Substitutions in a minibinder against a Domibacillus YpoC-like domain-containing protein

Target sequence: MKKIVILPESLRFFSEEQHISLPEKLDEYPYFLYELTGEKTPWLKEQHGLPELLPIWERLVAAVKEKHRQRQKDVQEEMNALLALFFMALFWVNGSPAAPAVWKQREAELSIKPINFRERFQFIVAGPYTYAAFRQLVELMSELRKAAAVNAIRKR

Starting binder sequence: GEEAERLIRELARLVEGGIIGFRGLKRVILSIIDELLRAEGEEVEEKLNELESVFEEDFNPKLEFPRRAMRLIREIRRAWRRERR

Predicted complex (target, then binder):
Amino acid sequence: MKKIVILPESLRFFSEEQHISLPEKLDEYPYFLYELTGEKTPWLKEQHGLPELLPIWERLVAAVKEKHRQRQKDVQEEMNALLALFFMALFWVNGSPAAPAVWKQREAELSIKPINFRERFQFIVAGPYTYAAFRQLVELMSELRKAAAVNAIRKR
Amino acid sequence: GEEAERLIRELARLVEGGIIGFRGLKRVILSIIDELLRAEGEEVEEKLNELESVFEEDFNPKLEFPRRAMRLIREIRRAWRRERR
Repeated sequence: MKKIVILPESLRFFSEEQHISLPEKLDEYPYFLYELTGEKTPWLKEQHGLPELLPIWERLVAAVKEKHRQRQKDVQEEMNALLALFFMALFWVNGSPAAPAVWKQREAELSIKPINFRERFQFIVAGPYTYAAFRQLVELMSELRKAAAVNAIRKR
Repeated sequence: GEEAERLIRELARLVEGGIIGFRGLKRVILSIIDELLRAEGEEVEEKLNELESVFEEDFNPKLEFPRRAMRLIREIRRAWRRERR
């Protein structure tokens, strides 16, 4: 079941493509699927959708690690998916749908985020397909998960 | 071993003094170096390969700094292989 949708400007980060055919599963399309379809609002749930994101994240991280071990440099597809998953995780744990196109304007308002997030993420965006960008992104996700866990404890 | 560890610490000093204003990149490189200091077996080769990727991908290869770093990485690999025996 495929829907063709116009990609909203707030979700344009990796492509200027304006029409997207959407599958039903996040595993098949990790680029803001629920923001585009409106079929789920994981950012409003107790665990903010992380249980669905993390298995996909782990599989892609393993794939990038393996490509680097084999000295393969064609990681664009995997890194774009990891960046999308990170954006979803970042905004979802803060209670809102992803808004990657305006992340710089929004990051100061996000209370749950990695240390020195703006500077570190700007480094990634400036050159997202290098090994250093991959390492930093993995660290940022780990820190985000820890920050989210700390925030959940404080709300008790 | 002793010679490889000395050379790894020399690489860390080179990175500390040679990267200015790019804190994200510096952070990643120093993190890999820290992992290299703790690495054993096949992990050592893996960490050296990771460092090579960063210096090849994120620096102008014509500059002296990345060239010095790459030479030092080769020396570390040689020392480690000798000490592994």

The site on this YpoC-like protein comprises helical residues H68, E119, R120, F123, Y131, A132, R135 and Q136, together with loop residues R71, K73 and T130. The 85-residue binder faces it with helices 2 and 3. Statements about binding here derive from scoring predicted complexes, so structures and outcomes alike are computed, not measured. Each mutant is compared with the baseline, the best design up to that point, and every substitution is in the binder.

R27D, in helix 2, leaves predicted binding about the same. The arginine forms salt bridges with target E139 and E143, but also lies against the positively charged target R120. Aspartate makes no lasting contact. Losing attraction and repulsion together may roughly cancel out, and the baseline keeps R27.

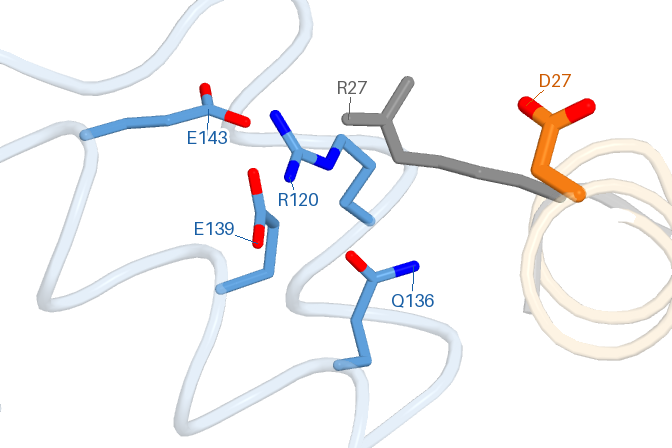
R27D, with the old side chain in gray, the new one in orange, and target R120, Q136, E139 and E143 in blue. Dashes in these pictures mark polar contacts in a single prediction; the text goes by what most predictions agree on, which may be fewer bonds.

The L25F mutant is predicted to bind far more weakly. In the baseline, this helix 2 leucine rests against target F123. Phenylalanine is also hydrophobic, yet the mutant cannot be placed reliably on the target. A larger, rigid ring may fit poorly in the space that leucine occupies.

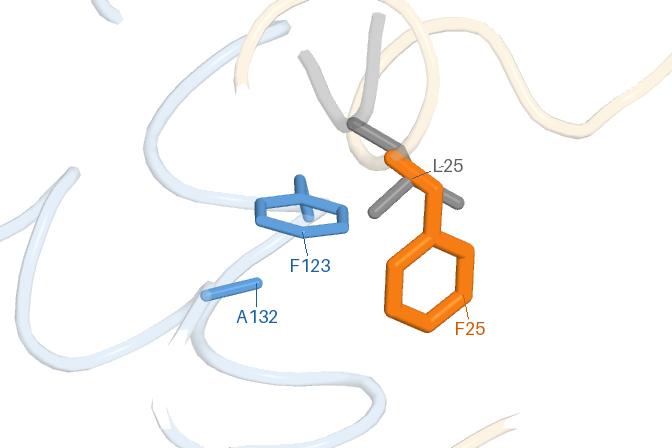
L25F, shown with target F123 and A132.

With I32G, the modelled interaction gets much weaker. The isoleucine only grazes target Y131 and R135, so its direct contacts hardly explain the loss, and the mutant's binding position is uncertain. Glycine removes the side chain and frees the backbone, which may unsettle helix 2.

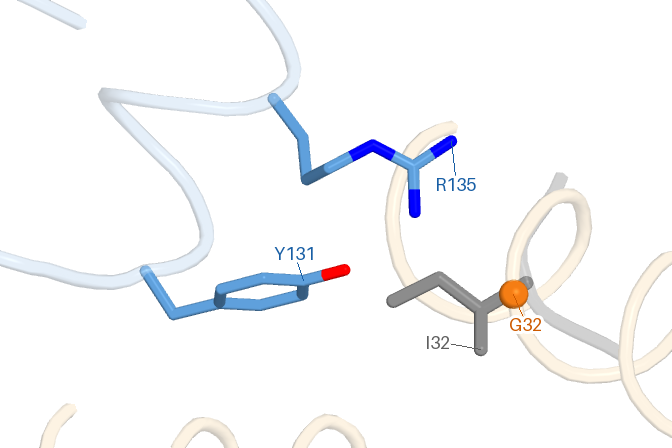
I32G, shown with target Y131 and R135.

E35F is predicted to destabilize the complex severely. The glutamate, in helix 2, forms a salt bridge with target R135. Phenylalanine has no charge with which to replace that pairing, a likely reason why no dependable bound arrangement emerges.

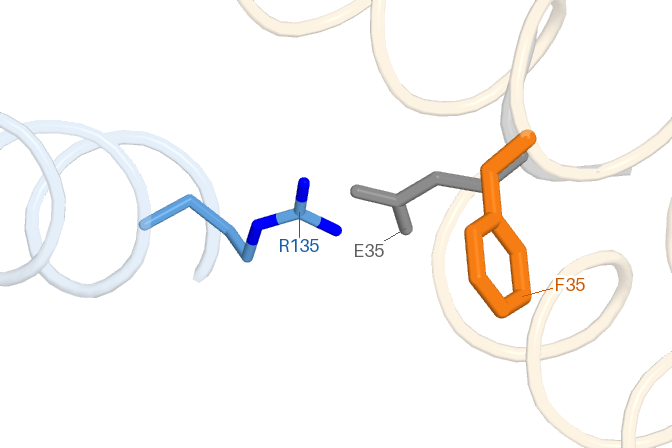
E35F laid onto the baseline's pose, with target R135.

In helix 3, E57Y makes little difference to predicted binding. The glutamate pairs with target K73, sits against T130 and hydrogen-bonds to the backbone of Y131. Tyrosine instead lies against target H68, R71 and K73 and hydrogen-bonds to the H68 backbone. Contacts shift elsewhere too: binder E56 gains a salt bridge with target R71, binder V54 moves from target A132 to Y131, and binder S31 loses its hydrogen bond to target R135. One set of interactions seems to replace another of similar worth, and the substitution is not carried forward.

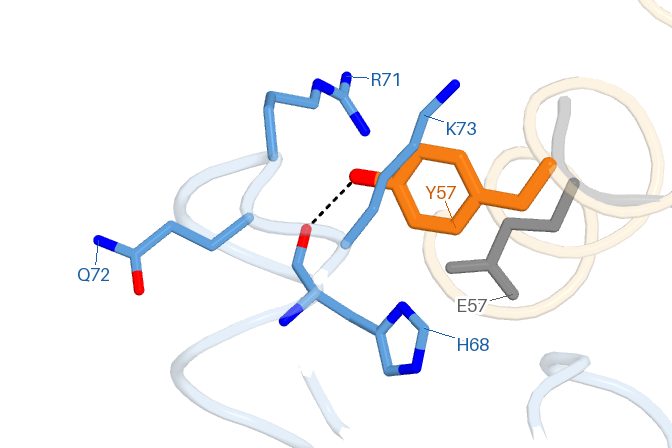
E57Y, with the old binder laid onto the new pose beside target H68, R71, Q72 and K73.

E57R is predicted to impair binding greatly, and it leaves the binder's placement in doubt. Reversing the charge probably turns the attraction to target K73 into repulsion, on a loop that also carries the positive R71.

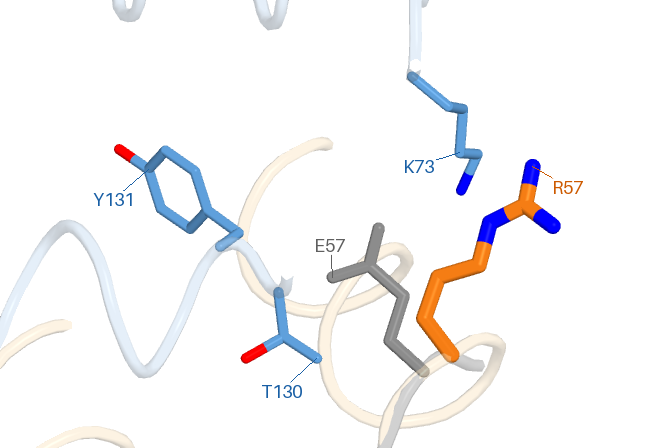
E57R laid onto the baseline's pose, with target K73, T130 and Y131.

The modelled interaction is essentially unchanged by E56Q. This helix 3 glutamate only brushes target K73, and glutamine holds no steady contact. Its charge appears to matter little at the edge of the interface, and the baseline stays as it is.

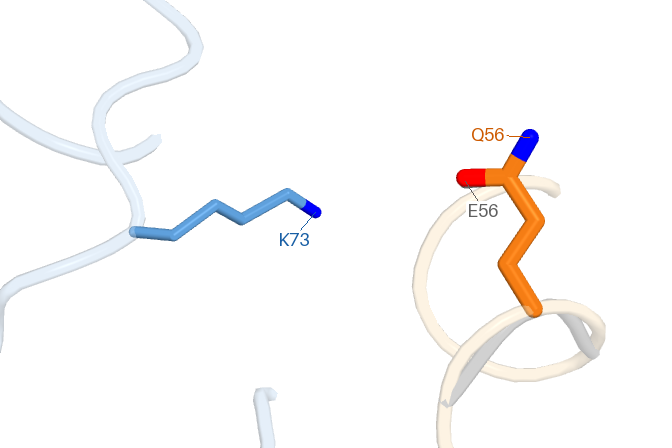
E56Q, shown with target K73.

L25Y is predicted to weaken binding, though less than L25F does. Leucine's contact with target F123 gives way to an uncertain arrangement. Both aromatic replacements fare worse than leucine, which suggests a limit on size or shape. The contacts do not explain why tyrosine costs less.

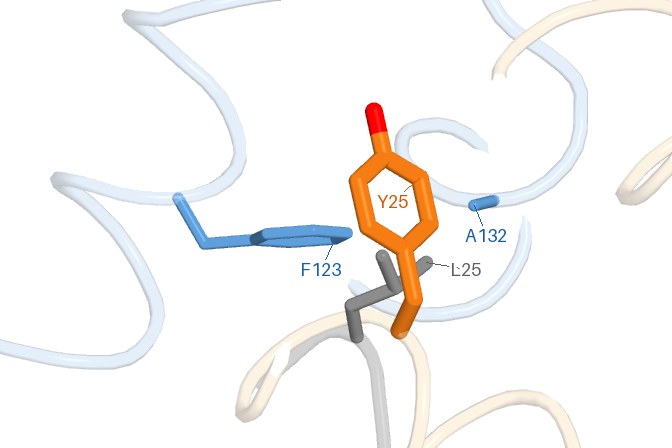
L25Y, shown with target F123 and A132.

The E57Q mutant is predicted to bind much more weakly. Glutamine keeps roughly the shape of glutamate but cannot form its salt bridge with target K73, and the model finds no convincing fit. Charge therefore seems important to the way glutamate works here. Tyrosine is neutral too, but presumably compensates through the different contacts its ring and hydroxyl allow.

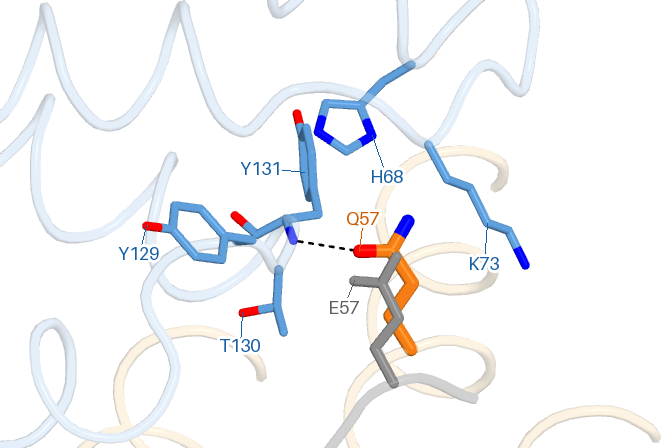
E57Q, shown with target H68, K73, Y129, T130 and Y131.

With E35Q, the modelled interaction gets weaker. An amide could still hydrogen-bond to target R135, but it lacks the charge of the original salt bridge, and the mutant's docking is unreliable. Polarity alone appears insufficient at this position.

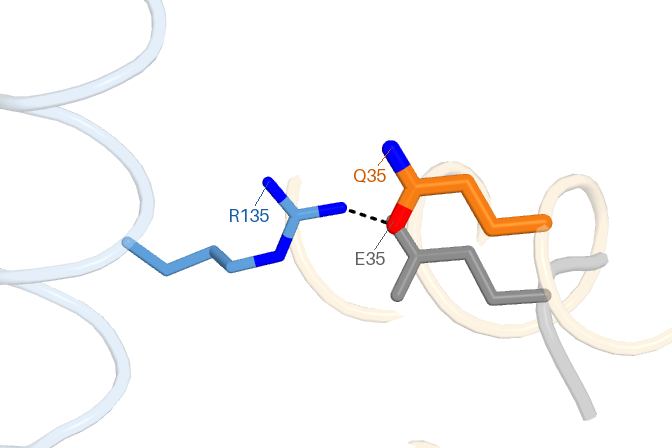
E35Q, shown with target R135.

E35Y is predicted to impair binding severely. The charge pairing with target R135 is again removed, with no trustworthy arrangement in its place. All three replacements point to a need for the acid, and the larger losses with rings may reflect an added cost of bulk.

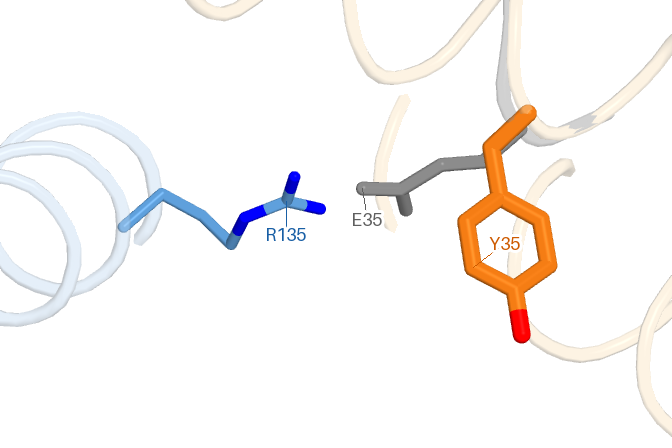
E35Y laid onto the baseline's pose, with target R135.

D58N, in helix 3, is predicted to destabilize the complex greatly. Aspartate rests against target T130, whereas the similarly sized asparagine leaves the complex poorly defined. That packing contact alone does not explain so large an effect, although negative charge may help on a site rich in basic residues.

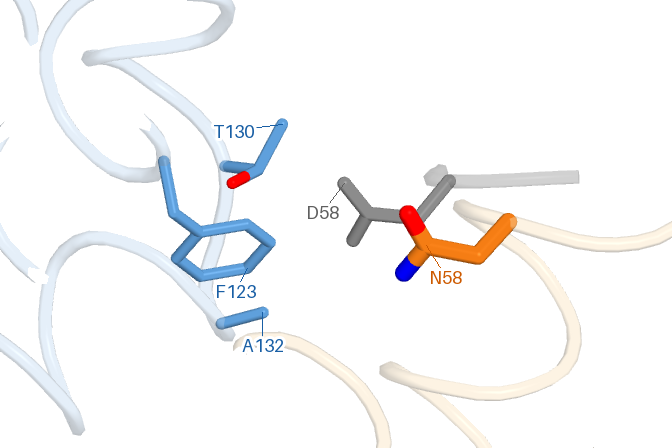
D58N, shown with target F123, T130 and A132.

Predicted binding falls sharply with V28E. The valine, in helix 2, nestles against target A132, R135 and Q136, while the mutant has no well-defined placement. Burying a longer, charged side chain in that close space probably costs more than any attraction to target R135 could repay.

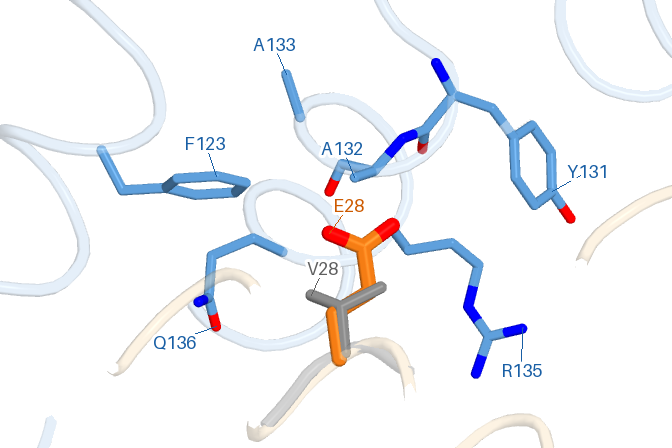
V28E laid onto the baseline's pose, with target F123, Y131, A132, A133, R135 and Q136.

The F22S mutant is predicted to bind far more tightly and becomes the baseline. The phenylalanine, in the loop before helix 2, has no persistent target contact, and serine only skims target F123. Nearby, however, the backbone of binder G24 gains a hydrogen bond to target Q136. The benefit may thus be indirect, with a small polar residue letting the start of the helix settle against the target.

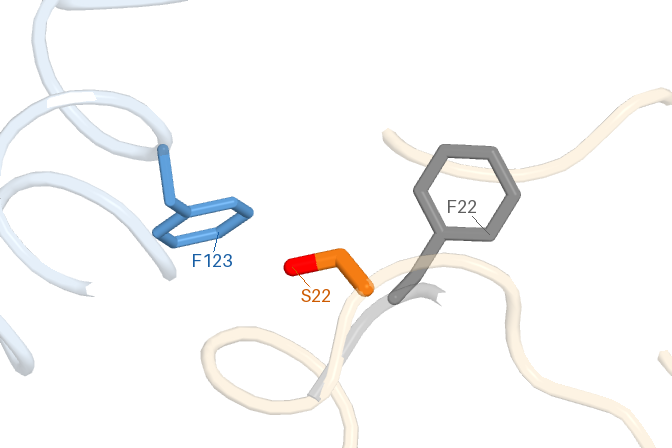
F22S, shown with target F123.

Adding G24T to that baseline makes the modelled interaction much stronger, and the substitution is kept. Glycine offers only its backbone hydrogen bond to target Q136. Threonine hydrogen-bonds to target E119 and fits against R120, F123 and Q136, so its hydroxyl and methyl groups seem well matched to this partly polar, partly hydrophobic patch. In helix 3, binder E52 gains a salt bridge with target R71, and binder S53 a hydrogen bond to target H68. Meanwhile, binder R27 loses its salt bridges with target E139 and E143, and binder V28 its contact with target Q136.

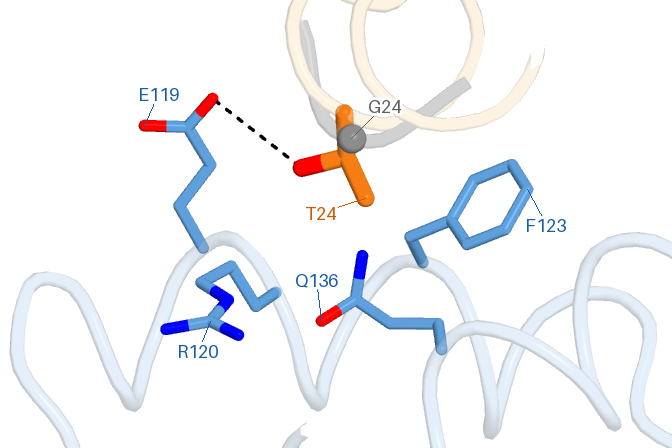
G24T, shown with target E119, R120, F123 and Q136.

The best design overall carries F22S and G24T. Its interface is modelled with confidence, and it is predicted to bind far more tightly than the starting binder.

Final sequence: GEEAERLIRELARLVEGGIIGSRTLKRVILSIIDELLRAEGEEVEEKLNELESVFEEDFNPKLEFPRRAMRLIREIRRAWRRERR

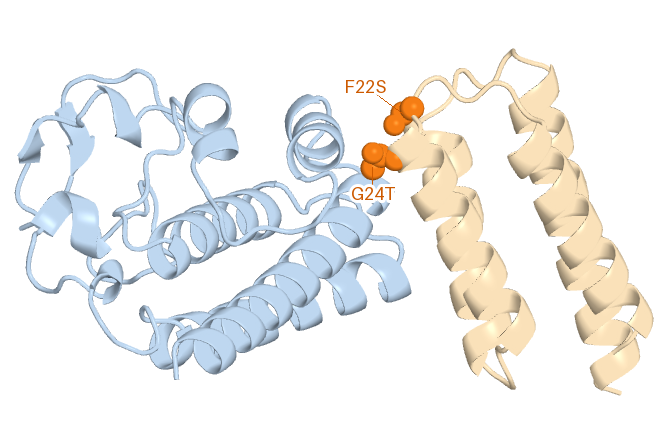
The whole final complex, with the target in pale blue, the binder in pale orange and the side chains that differ from the start as orange spheres.

Against this target, the predictions favor compact side chains around the start of binder helix 2: serine at loop position 22, threonine at 24 to meet target E119 and F123, leucine at 25 against target F123, and valine at 28 against target A132. They also favor isoleucine over glycine at 32, where it rests on target R135 in the final design.

Around that packing, the predictions favor acids facing the target's basic residues. Binder E35 pairs with target R135 and binder E57 with target K73, while binder D58 is preferred to its amide beside target T130. Binder E50 and E52 also form salt bridges, to target R135 and R71 respectively, though neither is tested by substitution. R27D, E56Q and E57Y are each tolerated in the starting design without a predicted gain. The changes to avoid, according to the models, are aromatic rings at 25 or 35, glutamate at 28, glycine at 32, arginine at 57, and neutral amides in place of the acids at 35, 57 and 58.